# Design review: a minibinder against endoribonuclease YbeY

The target was endoribonuclease YbeY from Betaproteobacteria.

Target sequence: MSKAKLELTVQQSESWPGLPTKRDIRRWILASLLEDANVTVRLIDEDEGRELNRYFRDRNKATNVLTFPYGETTPLSADIALCIPVIRGEAKKQNKTFHDHFAHLCVHATLHFQDFSHEEDAEREIMEGMEIDILEKMGIPNPYEQDFESNPT

Starting binder sequence: MKTKKELIKEALEILSFREQALIVVDYLEKNEGKTFDLSKDLETLFKEAMEALKKQSPDVRWEVIVLRGKAIHKYSKLIKEVEAEQ

Co-folded model of the target and the binder:
Amino acid sequence: MSKAKLELTVQQSESWPGLPTKRDIRRWILASLLEDANVTVRLIDEDEGRELNRYFRDRNKATNVLTFPYGETTPLSADIALCIPVIRGEAKKQNKTFHDHFAHLCVHATLHFQDFSHEEDAEREIMEGMEIDILEKMGIPNPYEQDFESNPT
Amino acid sequence: MKTKKELIKEALEILSFREQALIVVDYLEKNEGKTFDLSKDLETLFKEAMEALKKQSPDVRWEVIVLRGKAIHKYSKLIKEVEAEQ
């Protein structure tokens, strides 16, 4: 069975320590693809994330990921904005490594731009199940179970 | 020549997603000097615009993302007014 082909560009507005490699990001996105795709991942700071979220969602706070798909023809094309400070903060708060949380958001964004929905409960459960399965095959823990372990006292 | 409010109303009646309709309206407004066949439905124009962006460099697409966001935010009040008239 042939794997999907991915052309990946990674851009960043500034330098952060301890980022996953481009090879890591490629692996996570490829594992999530059903069709050939051209993807640009842009790593943004909190100010950029807040500005985009204000503009697109009318919310005055940064969000972890925004996805921007283009067209319907293959190869698929999308831009993914990942807000590094938000992702780090979430990983800490959820008792996850930055690496694992970043991987989850790459998988999530990739399923999202392929038109998987999470707006209704049934659709959300299907998409989350796909995320869990993809991540487990790559040795990354179920991102949704850690909420039950975050408060052991 | 149609007003901005009339274009937004037509877009909201035709397209499934409010953000997509506004992107098309803003694109049409900001691309003076280009001719679009307005006899086509707005969904087709949106599809053509997205396919055209697919061919642009990542830097150009990023600039367009910022402009799209500003346009959506700028027209948020007008969108609410049009929706309230429905």
């Amino acid at each position: 069975m042939s794997k999907a082909k991915l052309e990946l560009t990674v851009q960043q507005s500034e330098s952060w320590p301890g980022l996953p490699t481009k090879r890591d990001i490629r692996r996570w996105i490829l594992a999530s693809l059903l069709e050939d795709a051209n993807v640009t991942v842009r790593l943004i700071d909190e100010d950029e994330g807040r500005e985009l979220n204000r503009y697109f969602r009318d919310r005055n706070k940064a969000t972890n990921v925004l996805t921007f798909p283009y067209g319907e023809t293959t190869p698929l094309s999308a831009d993914i904005a990942l807000c590094i400070p938000v992702i780090r903060g979430e990983a800490k708060k959820q008792n996850k490594t930055f690496h694992d949380h970043f991987a989850h958001l790459c998988v999530h964004a990739t399923l999202h731009f392929q038109d998987f929905s999470h707006e209704e409960d049934a659709e959300r459960e299907i998409m989350e199940g796909m995320e869990i399965d993809i991540l487990e095959k790559m040795g990354i823990p179920n991102p949704y179970e850690q909420d039950f372990e975050s408060n052991p006292t | 020549m149609k007003t901005k409010k009339e274009l937004i109303k037509e877009a909201l009646e035709i397209l499934s997603f409010r953000e997509q309709a506004l992107i098309v309206v803003d694109y049409l407004e900001k691309n003076e000097g280009k001719t679009f066949d307005l006899s086509k439905d707005l969904e087709t124009l949106f599809k053509e615009a997205m396919e055209a962006l697919k061919k642009q460099s990542p830097d150009v697409r990023w600039e367009v993302i910022v402009l799209r966001g500003k346009a959506i935010h700028k027209y948020s009040k007008l969108i609410k007014e049009v929706e309230a008239e429905q």

All structures and substitution effects described here came from computational prediction, not from measurement.

## 1. I65->P

The substitution I65->P, in the binder's third helix, was predicted to be deleterious. Isoleucine had packed against target F56, F68 and D79, whereas proline reached only F68. Binder W62 also shifted, leaving target I44 for F68 and D79. Proline is short and lacks the backbone NH that holds a helix together, so it probably filled this aromatic patch poorly and may have strained the helix. The starting design remained the parent sequence.

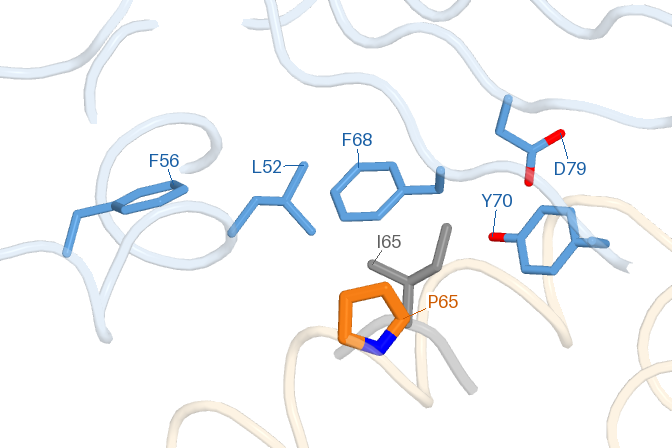
I65->P beside target F56, F68 and D79, with the old side chain in gray, the new one in orange and target residues in blue. The close-ups each come from a single predicted structure, whose polar contacts are dashed; the text counts only contacts that most of the models share.

## 2. W62->Y and G69->I

Combining W62->Y with G69->I, both in helix 3, gave a large predicted loss. Binder W62 had rested against target R42, I44, L52 and A81, while G69 only grazed target Y55 and F56. The variant could not be placed reliably on the target and was discarded. A smaller ring at 62 may have covered too little surface, or added bulk at 69 may have crowded the target's aromatic rings.

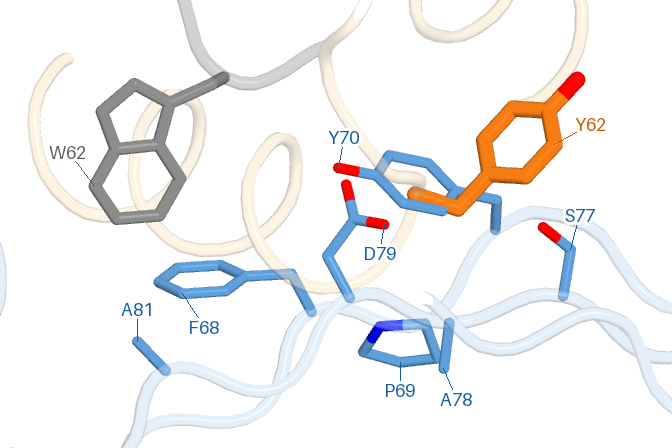
W62->Y, with the variant overlaid on the parent's pose, near target F68, Y70, D79 and A81.

## 3. S76->R

Farther along helix 3, S76->R was predicted to be beneficial. Serine had made no consistent contact, but arginine hydrogen-bonded to the backbone of target Y55 and F56 and lay against D58 in the following loop. Hydrogen bonds also appeared from binder W62 to target E48 and from binder H73 to target R54. The longer side chain seems to have extended the interface to a surface that serine could not reach. This variant became the parent sequence.

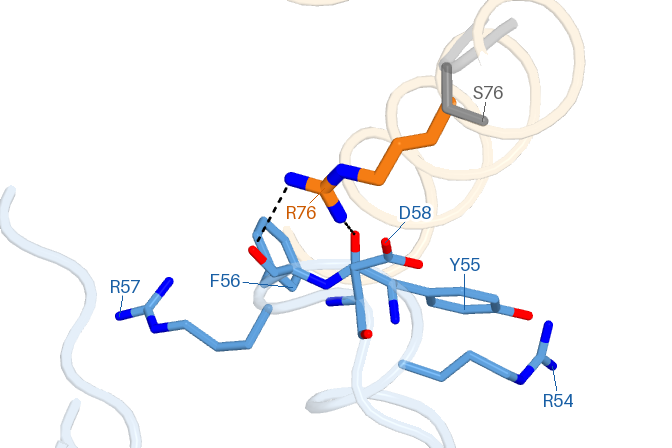
S76->R alongside target R54, Y55, F56, R57 and D58.

## 4. I65->Y

I65->Y was predicted to be strongly deleterious. The parent's isoleucine sat against target F56 and F68, and with tyrosine there no dependable binding mode emerged. A rigid ring with a polar tip was plausibly too large for the space between helix 3 and these phenylalanines. The substitution was dropped.

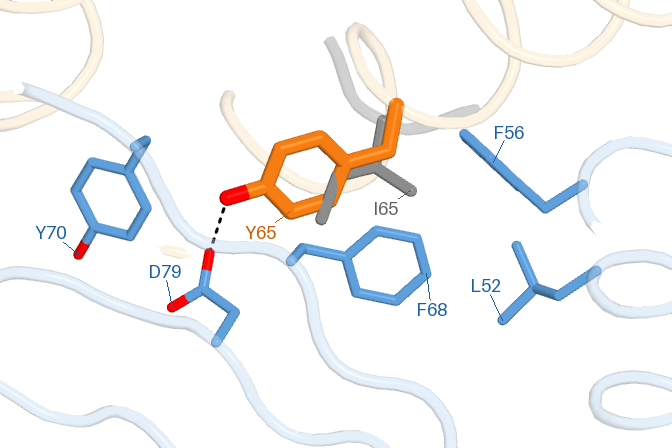
I65->Y near target L52, F56, F68 and Y70.

## 5. L53->K

In helix 2, L53->K produced a large predicted loss. Leucine had packed against target Y70. Lysine kept that contact and added a hydrogen bond to the same residue, while binder W62 gained contact with target F68. The contacts therefore did not explain the result, although putting a charge in a partly buried position may have been costly. L53 was retained.

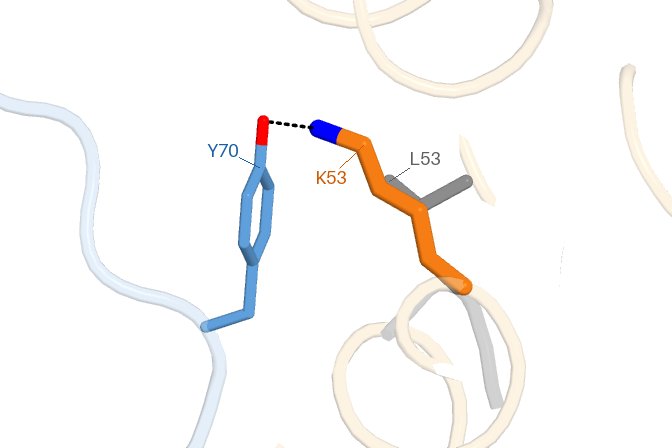
L53->K next to target Y70.

## 6. R61->Q

The helix 3 substitution R61->Q was predicted to be highly deleterious. Arginine had hydrogen-bonded to target T40, lain against Y70 and formed a salt bridge with D79. The variant had no well-defined position on the target. Glutamine can still form hydrogen bonds, but it is shorter and uncharged, which suggests that arginine's reach, its charge or both mattered. The parent sequence was unchanged.

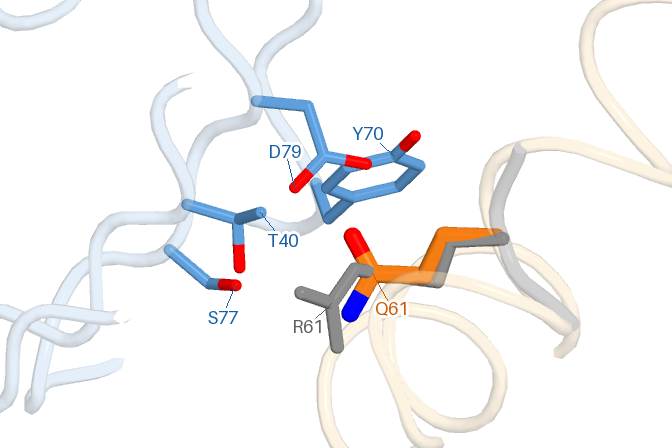
R61->Q, with the variant superimposed on the parent's pose, among target T40, Y70, S77 and D79.

## 7. R61->K and R76->K

A large predicted loss followed the pairing of R61->K and R76->K. In the parent, binder R61 engaged target T40, Y70 and D79, and binder R76 met target Y55, F56 and D58. No reliable complex was obtained for the variant, and it was set aside. Because lysine preserves the charge, arginine's length or its flat, hydrogen-bonding guanidinium group probably mattered at one or both of these helix 3 sites.

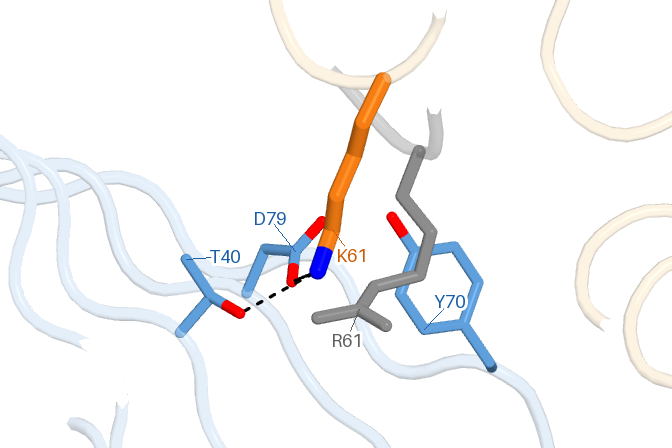
R61->K with target T40, Y70 and D79.

## 8. K54->M and P58->V

Together, K54->M in helix 2 and P58->V at the start of helix 3 were predicted to be strongly deleterious. Methionine preserved lysine's packing against target Y70 and S77 but lost its hydrogen bonds to T73 and the P75 backbone. Binder E51 also lost its hold on target G71 and the backbone of E72 and T73. Valine kept proline's contact with target T40 and added Q11.

A looser polar grip on the target loop was a plausible cause, though removing proline from the start of a helix could also have contributed. Neither substitution was kept.

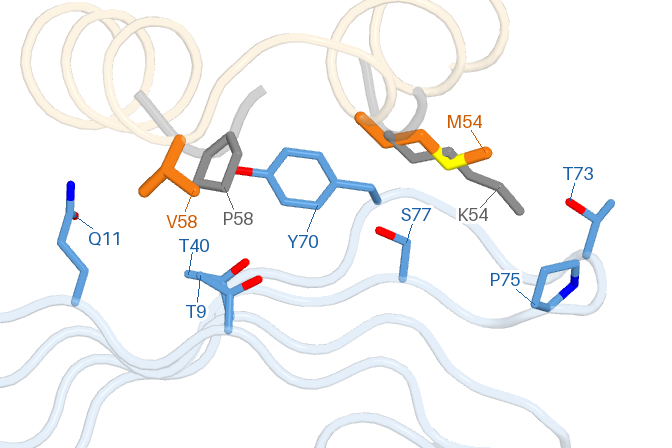
K54->M and P58->V with target Q11, T40, Y70, T73, P75 and S77.

## 9. I65->K and K70->Y

The variant carrying I65->K and K70->Y in helix 3 showed a large predicted loss. Binder I65 had contacted target F56 and F68, and binder K70 had leaned on target Y55. The new complex was too uncertain to interpret. A charge facing the phenylalanines would likely be unfavorable, but its effect could not be separated from that of the new tyrosine. The parent sequence stood.

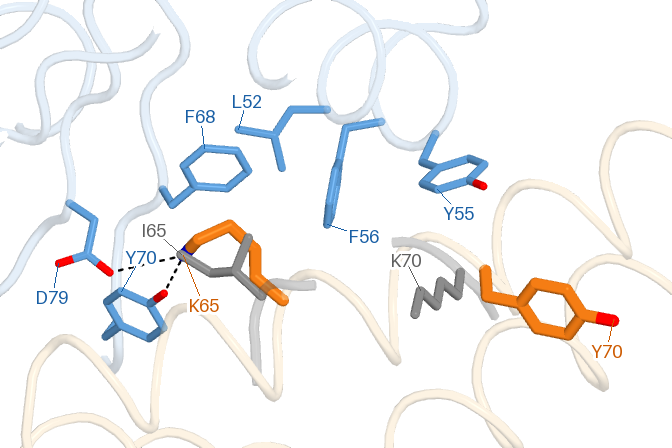
I65->K and K70->Y near target Y55, F56 and F68.

## 10. L15->E and I65->L

L15->E in helix 1, together with I65->L in helix 3, gave a predicted gain. Position 15 had no consistent target contact before or after, and L65 met target F56 and F68 as isoleucine had. Around it, binder P58 reached target T9, the binder's R61 backbone hydrogen-bonded to target Y70, and binder W62 met target F68. In exchange, W62 lost its contacts with target E48 and A81, and binder R76 lost its bond to the target's F56 backbone.

Leucine suits helices and branches farther from the backbone, so it may have let helix 3 settle differently. An indirect effect of E15 could not be excluded. Both substitutions entered the parent sequence.

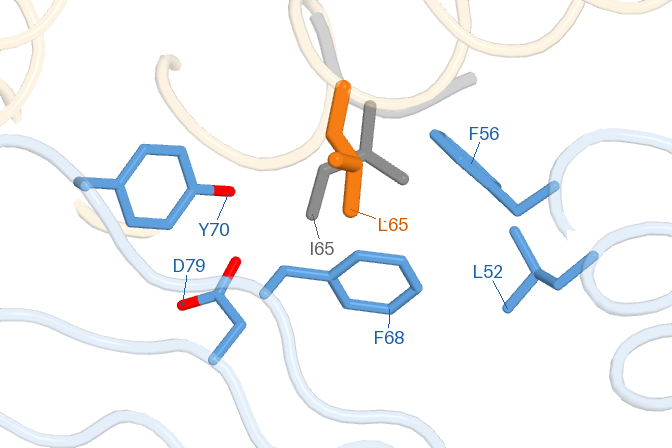
I65->L among target L52, F56, F68 and Y70.

## 11. Q56->L

Q56->L, in the loop between binder helices 2 and 3, was predicted to be neutral. Neither side chain made persistent contact with the target, which probably explains why trading a polar residue for a hydrophobic one mattered so little. The parent sequence kept Q56.

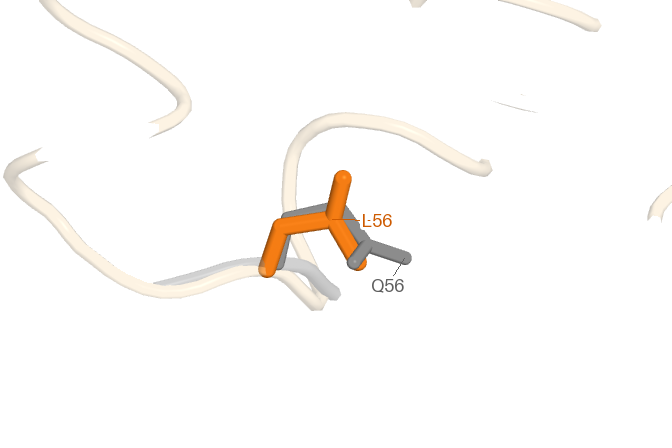
Q56->L, with no target residue close enough to be shown.

## 12. P58->H and K70->Y

Introducing P58->H and K70->Y into helix 3 was predicted to be highly deleterious. Histidine stayed against target T40, gave up T9 and hydrogen-bonded to Q11. Tyrosine only brushed target Y55, against which lysine had packed. Binder R61 and W62 gained hydrogen bonds to target S77 and E48, respectively, but W62 left target F68. The added polar contacts apparently did not make up for the disturbed packing, and the pair was rejected.

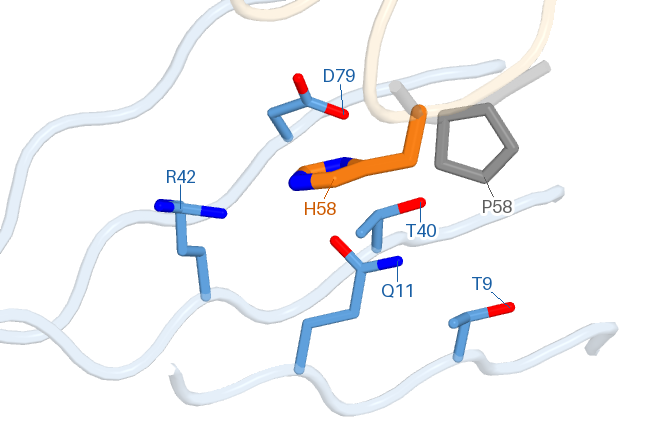
P58->H beside target T9, Q11 and T40.

## 13. E51->L and P58->R

E51->L in helix 2 and P58->R in helix 3 led to a large predicted loss. Glutamate had hydrogen-bonded to target E72 and T73, and proline had fitted against target T9 and T40. The variant found no convincing placement and was not carried forward. Leucine's side chain cannot make those bonds, and arginine is much larger than proline, so either could have been responsible.

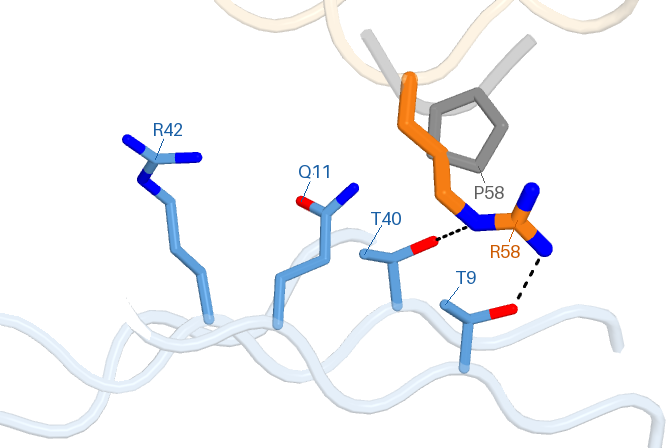
P58->R near target T9, Q11, T40 and R42.

## 14. W62->Y and I72->E

The helix 3 pair W62->Y and I72->E was predicted to be strongly deleterious. Tyrosine kept contact with target R42 and L52 and hydrogen-bonded to E48, but lacked tryptophan's packing against F68 and D79. Glutamate gave up isoleucine's contact with target F56 and scarcely reached Y55. Binder P58 lost target T9, and the binder's R61 backbone lost its bond to target Y70. New contacts from binder K47, H73 and R76 seemingly could not offset the reduced hydrophobic coverage. The parent sequence was retained.

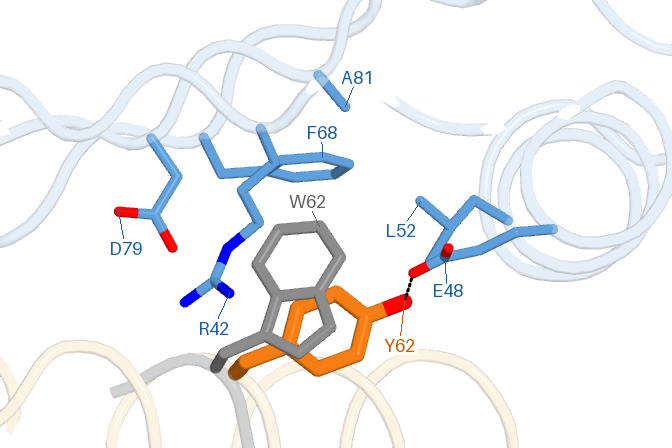
W62->Y with target R42, E48, L52, F68 and D79.

## 15. W62->Y and I72->W

Pairing W62->Y with I72->W also gave a large predicted loss. Tyrosine made the same contacts as in the preceding variant, while W72 spread across target Y55, F56, R57 and D58. However, hydrogen bonds from binder R61, H73 and R76 to target Y70, R54 and Y55, respectively, disappeared. The bulky W72 may have displaced its neighbors, or the loss of W62 may have dominated. Neither substitution was adopted.

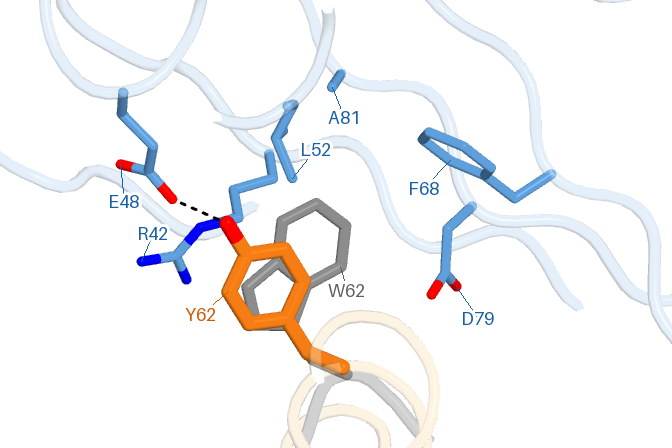
W62->Y among target R42, E48, L52, F68 and A81.

## 16. M50->E and R76->L

M50->E in helix 2 with R76->L in helix 3 was predicted to be neutral. Glutamate exchanged methionine's packing against target Y70 for a hydrogen bond to the G71 backbone. Leucine lost arginine's bond to the target's Y55 backbone but lay against F56, R57 and D58. Binder H73 gained hydrogen bonds with target Y55 and D58, while binder P58 lost target T9. These exchanges may have balanced out, and the parent sequence stayed as it was.

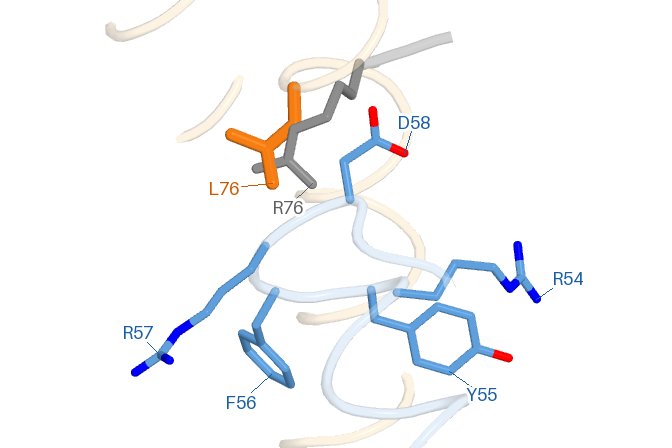
R76->L alongside target Y55, F56, R57 and D58.

## The final design and what the target favors

The best design was variant 10, which carried L15->E, I65->L and S76->R. It showed a large predicted gain over the start, with a confidently modelled interface.

Final binder sequence: MKTKKELIKEALEIESFREQALIVVDYLEKNEGKTFDLSKDLETLFKEAMEALKKQSPDVRWEVLVLRGKAIHKYRKLIKEVEAEQ

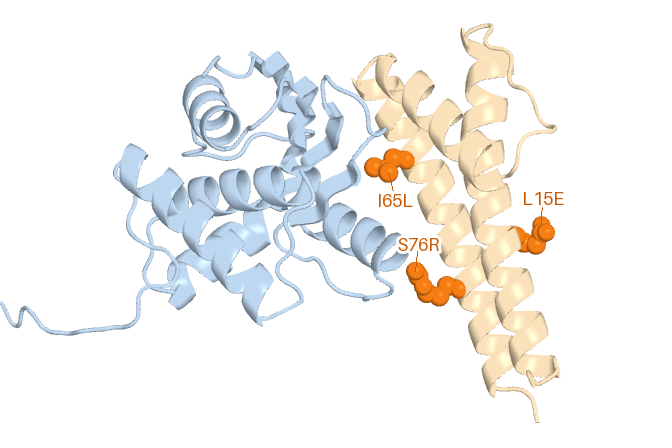
The whole final complex, with the target in pale blue, the binder in pale orange and side chains that differ from the start as orange spheres.

The predictions favored a hydrophobic center on helix 3. Binder W62 covered target R42, L52, F68 and D79, binder L65 met target F56 and F68, and binder I72 also met F56. Position 65 did best with a medium aliphatic side chain, while proline and tyrosine were each predicted losses. Every variant replacing W62 or I72 fared much worse, although each carried a second substitution.

Around this center, the predictions favored arginine at binder position 61, against target T40 and Y70, and leucine over lysine at 53. The best design also kept binder E51 and K54 hydrogen-bonded to the target loop around T73, the compact binder P58 against target T9 and T40, and binder K70 against target Y55. Support for these came only from paired substitutions.

At the far end, binder H73 bonded to target R54, and binder K80 formed a salt bridge with target D58. Between them, position 76 appeared to want a side chain long enough to reach the target's Y55 to D58 stretch. Arginine gave a predicted gain by itself, and leucine was tolerated alongside M50->E.

Overall, the predictions argued against shortening binder R61, shrinking W62, putting charges into the hydrophobic contacts at 53, 65 or 72, or removing the polar groups that held the target loop. They favored preserving the central packing and extending its edge, since an extra hydrogen bond often accompanied a predicted loss.